A binder for this site on a Hyphomicrobiales transcriptional regulator faced a problem of mixed chemistry. Aromatic and aliphatic side chains, spread over helices and strands, lay close to charged ones. Covering nonpolar surface is generally favorable, whereas taking water away from a charge is costly unless a polar partner replaces it.

Target sequence: MDRTLFNSLCKAGKFKEALSLAVQGREHEKYAPSRFSMDKRTGLPIFYRGNKRVEADATGEWQLAKNSKP

Starting minibinder, 87 residues: SPKEEMEEKRLVHEILIFIALVLKFLEMPKGRRMARRYLRRLKRRLERVKRPGEATRSAIRYIERLVRGELSAREARREMLKIGDFL

All structures and effects on binding here were a computational model's estimates, and none was measured. Each variant was compared with the parent sequence, meaning the best design up to that point, and mutations always refer to the binder. At the start, binder helix 1 ran across the site, helix 2 lay against the target's strands, and helix 4 met its helical region.

Ile17Gln was flagged for a predicted loss of affinity. In helix 1, the isoleucine had rested against target Leu19, but the variant could not be placed on the target with confidence. A polar amide was probably a poor substitute for hydrocarbon beside that leucine.

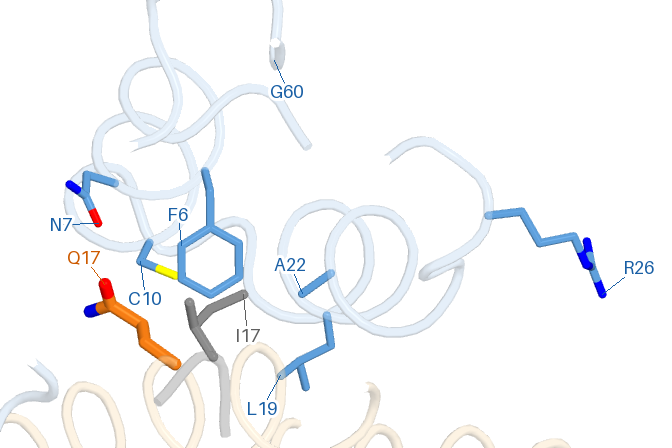
Ile17Gln near target Phe6, Leu19 and Ala22, with the old side chain in gray, the new one in orange and target residues in blue. Only one of the repeated predictions is pictured each time, with dashes for its possible hydrogen bonds; the text counts only contacts that most of the models share.

The verdict on Arg10Tyr was reduced predicted binding. Binder Arg10, in helix 1, had lain against target Phe15. Although tyrosine might seem a natural partner for that ring, no reliable complex emerged, perhaps because a rigid ring could not follow the path of the flexible arginine.

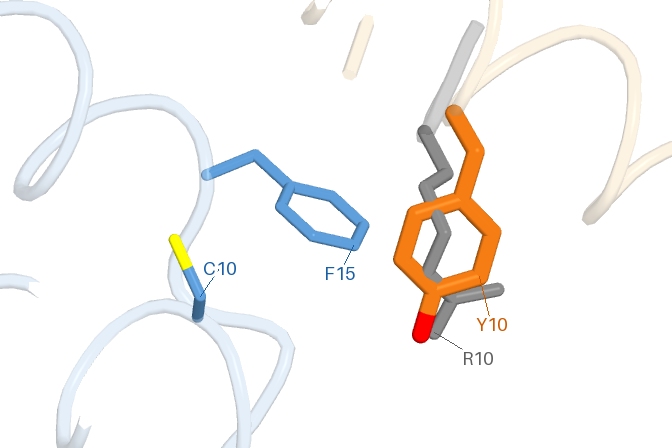
Arg10Tyr beside target Cys10 and Phe15.

What Arg77Glu+Asp85Val did, basically, was reduce modelled binding. On helix 4, Arg77 had touched target Val23, and Asp85 had formed a salt bridge with target Lys16. Valine could not supply that charge pairing, but the variant's placement was uncertain, and the charge reversal at position 77 may also have contributed.

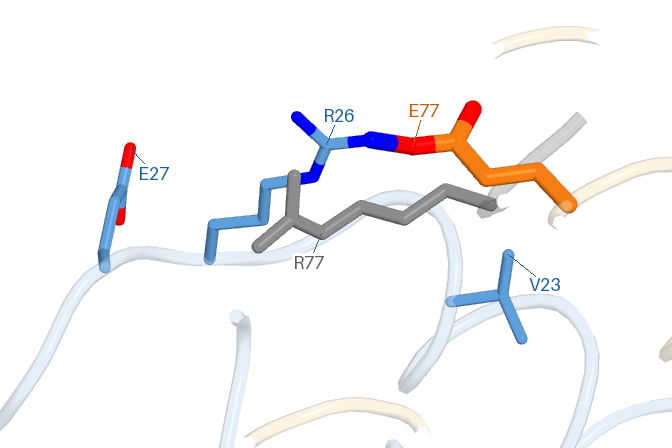
Arg77Glu with target Val23, Arg26 and Glu27.

Leu21Glu drew a flag for lower predicted affinity. This helix 1 leucine had nestled among target Arg26, Ala56, Gly60 and Trp62. Glutamate could in principle have paired with the arginine, yet the model found no convincing arrangement. An opposite charge nearby helps only when the geometry suits, and here it may not have.

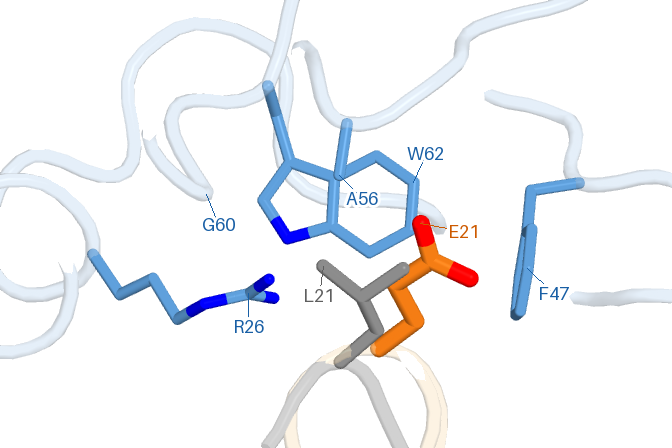
Leu21Glu among target Arg26, Phe47, Ala56 and Trp62.

For Lys9Val+His13Trp, the computed verdict was weaker binding. Both original helix 1 residues had touched target Phe15, and the histidine also reached target Ala18 and Leu19. Valine may have been too short or tryptophan too bulky, though there was no dependable structure to show either.

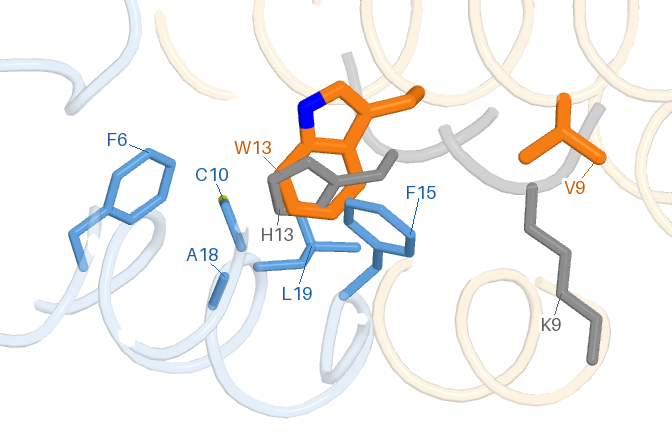
Lys9Val+His13Trp near target Phe15, Ala18 and Leu19.

In essence, Phe25Arg+Met34Arg lowered predicted binding. Binder Phe25 had covered the target's Pro33 to Phe36 stretch and Phe47, while binder Met34 lay along target Phe36, Ser37 and Met38. The binding mode became uncertain, plausibly because charged groups now faced a largely nonpolar surface.

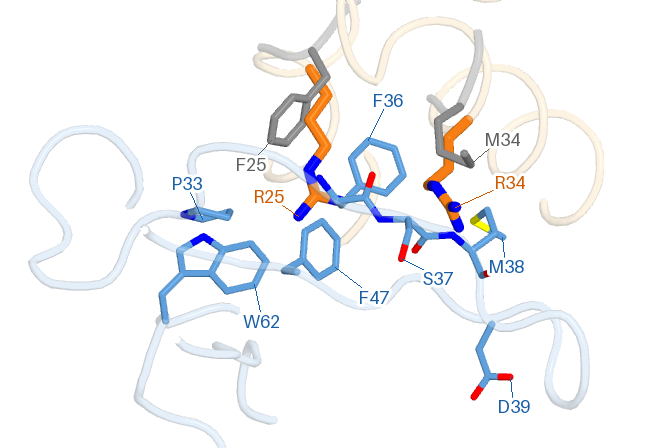
Phe25Arg+Met34Arg, overlaid on the parent's pose, with target Pro33, Phe36, Met38 and Phe47.

The flag on Ala20Leu was a large predicted gain in affinity. The helix 1 alanine had only grazed target Arg26, whereas leucine reached target Ala22 and Val23, apparently filling unused nonpolar space. Nearby contacts shifted too: binder His13 gained target Cys10, and binder Ile17 and Leu81 left target Leu19 for target Phe6 and Val23, respectively. As the only mutation, Ala20Leu earned the credit, and it entered the parent sequence.

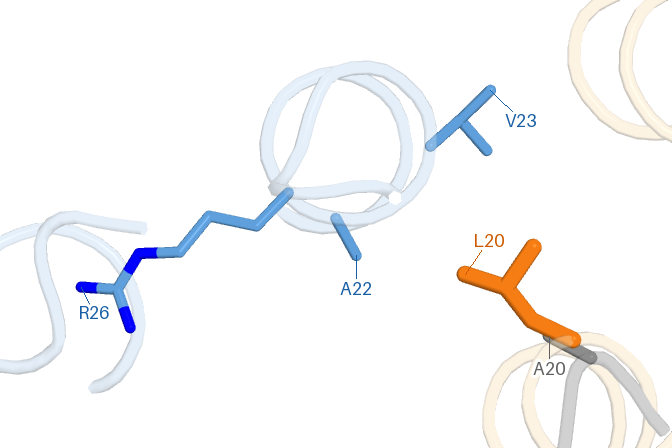
Ala20Leu facing target Ala22, Val23 and Arg26.

The verdict on Met80Thr was a drop in expected binding. Methionine had extended from helix 4 to target Leu19, while the shorter threonine met target Val23 instead. Binder Met6 also lost touch with target Gly13. The long, flexible side chain was probably the better cover for this hydrophobic patch.

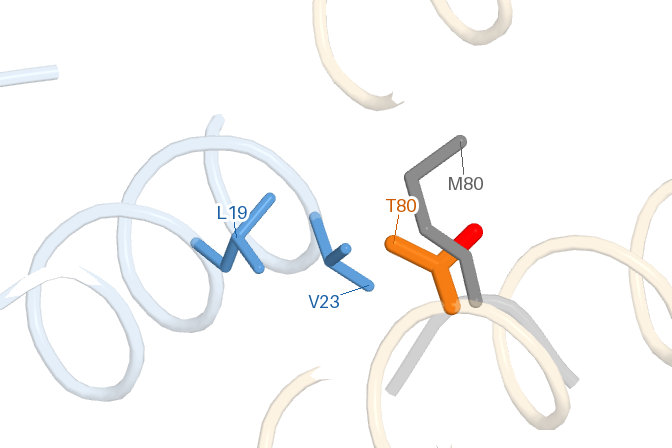
Met80Thr beside target Leu19 and Val23.

What Arg77Tyr did was cut predicted binding sharply. In the current parent sequence, arginine both touched target Val23 and hydrogen-bonded to its backbone. Tyrosine lay against target Val23 and Arg26 without that bond, and binder Arg10 lost its hydrogen bond to the backbone of target Cys10. The added packing seemingly did not repay the lost polar interactions.

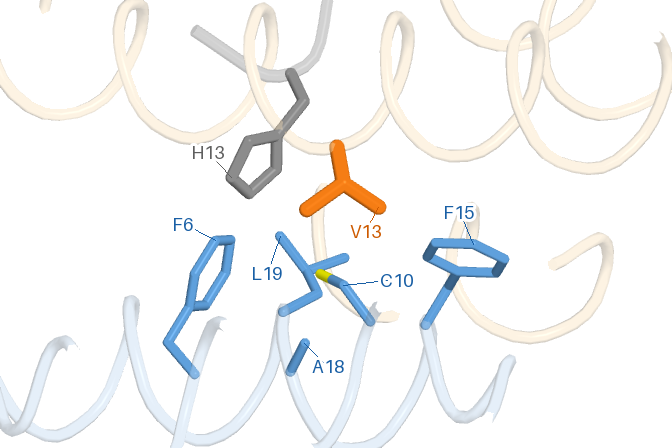
His13Val with target Phe6, Cys10, Phe15, Ala18 and Leu19.

That variant, Arg77Tyr, was tried directly after His13Val+Lys24Arg+Phe25Ile, which was flagged for a predicted affinity loss against the same parent sequence. Valine kept target Phe6 and Phe15 but gave up Cys10, Ala18 and Leu19, and isoleucine retained only target Phe47. Binder Arg24 gained a salt bridge with target Glu29, but the reduced coverage at positions 13 and 25 probably outweighed it.

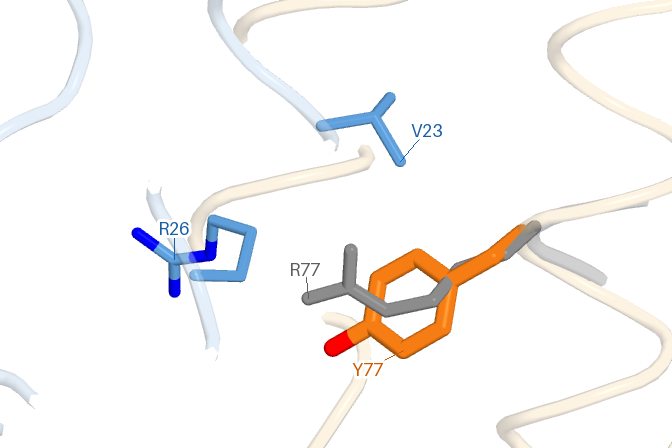
Arg77Tyr beside target Val23 and Arg26.

For Lys9Val+Arg10Met+Ile17Asp, the verdict was much weaker predicted binding. Binder Lys9 and Arg10 had contacted target Phe15, with Arg10 also bonding to the backbone of target Cys10, and binder Ile17 had touched target Phe6. No trustworthy complex was obtained. A carboxylate beside an aromatic ring was a likely liability, although the mutations were not separated.

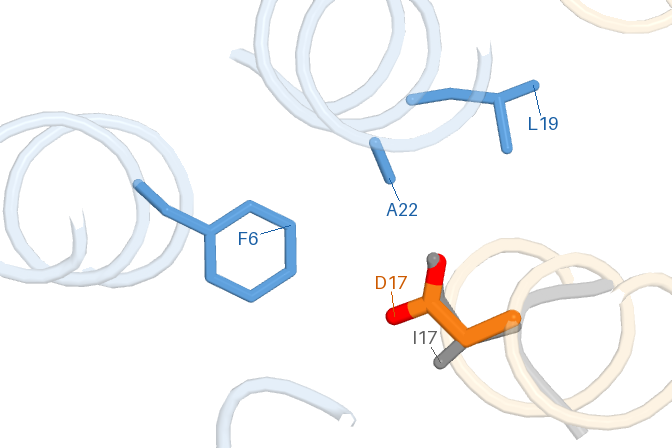
Ile17Asp, overlaid on the parent's pose, near target Phe6, Leu19 and Ala22.

Put simply, Leu16Ser+Ala35Ser+Gly84Ala greatly reduced modelled binding. Binder Leu16 had leaned on target Leu19 and binder Ala35 on target Phe36, while binder Gly84 just brushed target Lys16 and Leu19. The model could not settle on a placement. The serines may have weakened nonpolar contacts, and the added methyl group may have crowded helix 4.

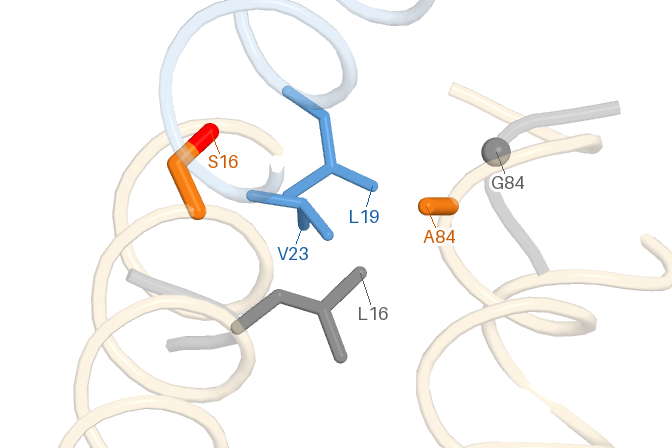
Leu16Ser+Gly84Ala, overlaid on the parent's pose, with target Leu19 and Val23.

Leu21Asn+Lys24Arg+Gly31Glu was flagged for a predicted affinity gain. Asparagine hydrogen-bonded to target Arg26 while lying against target Phe47 and Trp62. Arginine kept the lysine's bond to the backbone of target Pro33 and added a salt bridge with target Glu29, and the helix 2 glutamate reached target Arg35. Binder Leu20 gained target Arg26, although binder His13 and Ile17 lost target Cys10 and Phe6, respectively. Better polar pairing was a plausible cause, and all three mutations were carried forward together.

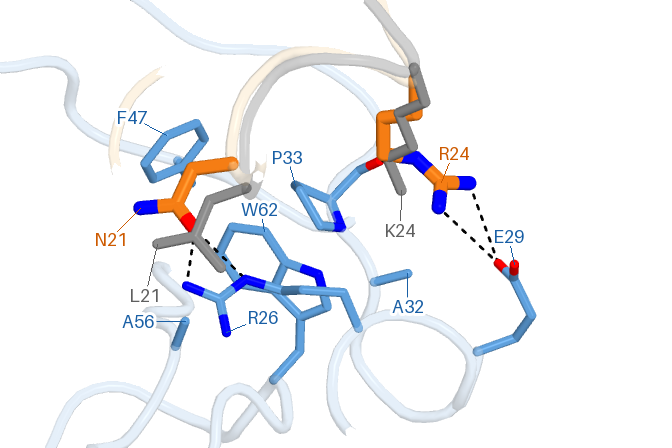
Leu21Asn+Lys24Arg among target Arg26, Glu29, Pro33, Phe47 and Trp62.

The verdict on Phe18Lys+Asn21Asp was improved predicted binding. Aspartate turned the hydrogen bond with target Arg26 into a salt bridge and stayed against target Phe47 and Trp62. Binder Phe18 had made no consistent contact, and lysine only skimmed target Leu44. The salt bridge was therefore the more visible explanation, though it was not isolated. Aspartate's shorter reach, or the changed neighboring residues, might explain the contrast with Leu21Glu. Both mutations joined the parent sequence.

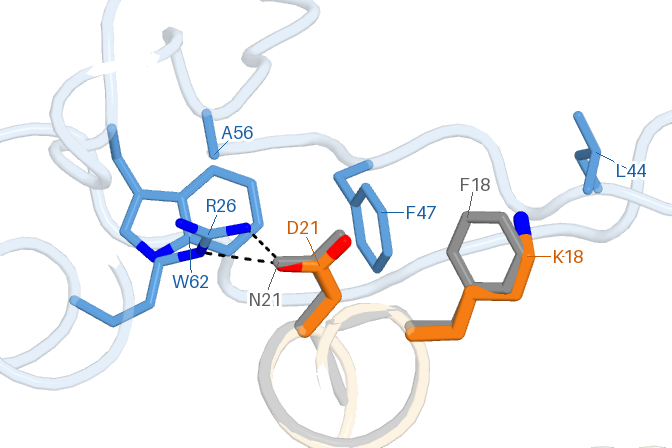
Phe18Lys+Asn21Asp with target Arg26, Leu44, Phe47 and Trp62.

What Asp21Val+Phe25Tyr did was weaken computed binding substantially. Valine gave up the salt bridge with target Arg26 and kept only target Trp62. Tyrosine hydrogen-bonded to the backbone of target Pro33, but its packing shrank to target Phe36. The new bond apparently could not offset the lost charge pairing and aromatic coverage.

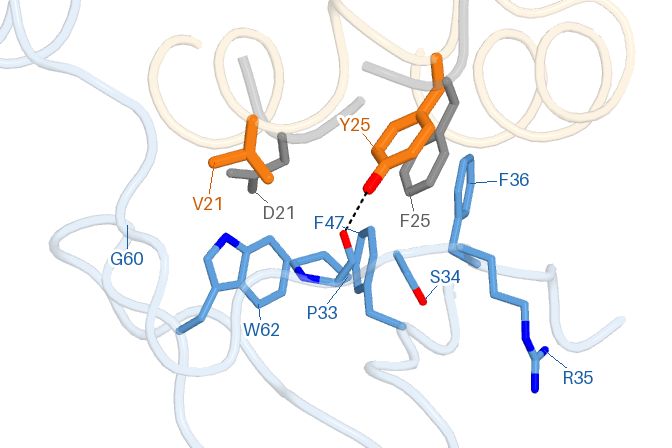
Asp21Val+Phe25Tyr near target Pro33, Phe36, Phe47 and Trp62.

Gly84Arg drew a flag for a large predicted loss of affinity. Where glycine had scarcely met the target, arginine lay against target Lys16 and Leu19 and hydrogen-bonded to target Ser20. However, binder Asp85 lost its salt bridge with target Lys16, and binder Leu81 and Met6 lost target Ser20 and Gly13, respectively. The large side chain seemed to make its contacts at the expense of existing ones.

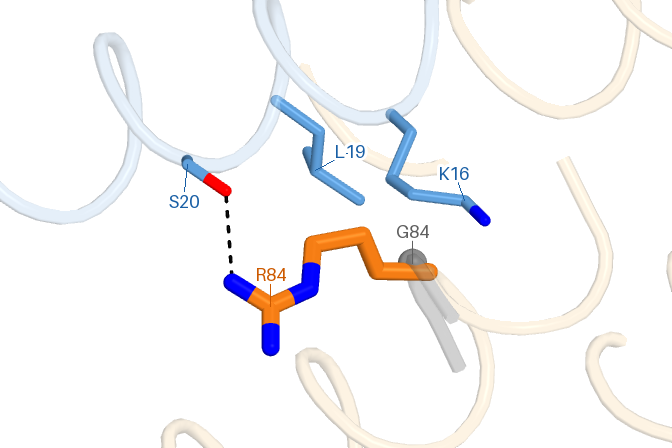
Gly84Arg facing target Lys16, Leu19 and Ser20.

For His13Arg+Leu16Phe+Phe25Val, the verdict was far weaker expected binding. Binder His13 and Leu16 had shared target Leu19, and binder Phe25 had spanned target Phe36 and Phe47. With no credible arrangement to inspect, the cause remained open, but crowding at the target's helix and a gap over its strands were both possible.

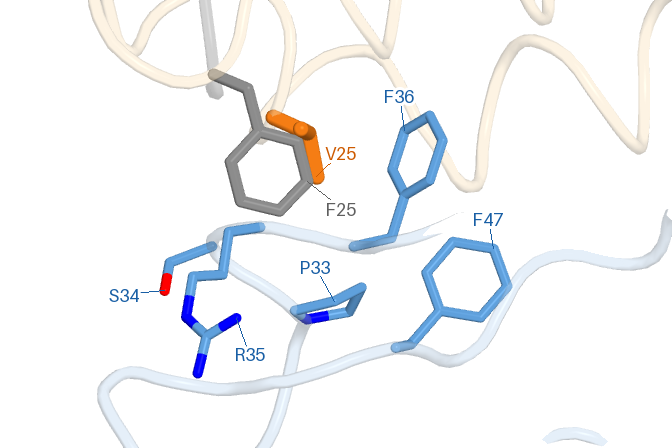
Phe25Val beside target Pro33, Ser34, Arg35, Phe36 and Phe47.

Basically, Leu16Gln+Ile17Leu+Phe25Ala lowered predicted binding steeply. Glutamine still touched target Leu19 and the new leucine reached target Phe6, but alanine kept only target Phe36 from the ring's broad footprint. Binder Met6, Arg10 and His13 also lost their links to target Gly13, Cys10 and Leu19, respectively. Removing the ring was a likely contributor, since every variant that replaced it fared worse, though always alongside other mutations.

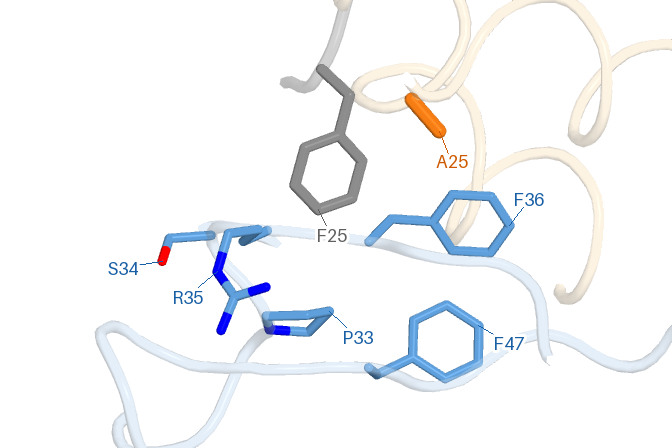
Phe25Ala with target Pro33, Phe36 and Phe47.

The best design overall carried Phe18Lys+Ala20Leu+Leu21Asp+Lys24Arg+Gly31Glu. It was predicted to bind far better than the start, and its interface was modelled with confidence.

Final sequence: SPKEEMEEKRLVHEILIKILDVLRFLEMPKERRMARRYLRRLKRRLERVKRPGEATRSAIRYIERLVRGELSAREARREMLKIGDFL

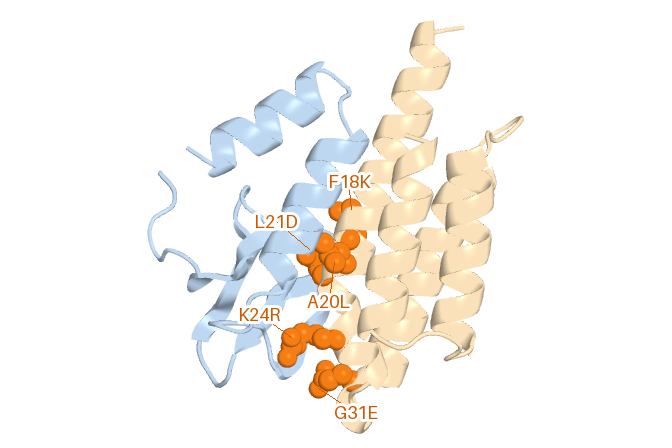
The final complex, with the target in pale blue, the binder in pale orange and side chains that differ from the start as orange spheres.

The predictions favored a binder whose helix 1 combined nonpolar coverage with well-placed charges. The clearest preference was for leucine at position 20, against target Ala22 and Val23. Around target Phe15 and Leu19, the favored binder kept Arg10, Ile17 and Met80, each tested alone, and Lys9, His13 and Leu16, tested only in combinations. Over the target's strands, it kept Phe25, supported by Met34 and Ala35 from helix 2.

Among polar groups, the best-ranked arrangement paired binder Asp21 with target Arg26, binder Arg24 with target Glu29, and binder Asp85 with target Lys16, although no variant isolated any of these mutations' effects. The predictions also favored keeping arginine at binder position 77 and glycine at 84. They disfavored making the nonpolar contacts near target Leu19 polar, replacing the phenylalanine at binder position 25, and adding bulk that displaced an existing salt bridge or backbone hydrogen bond.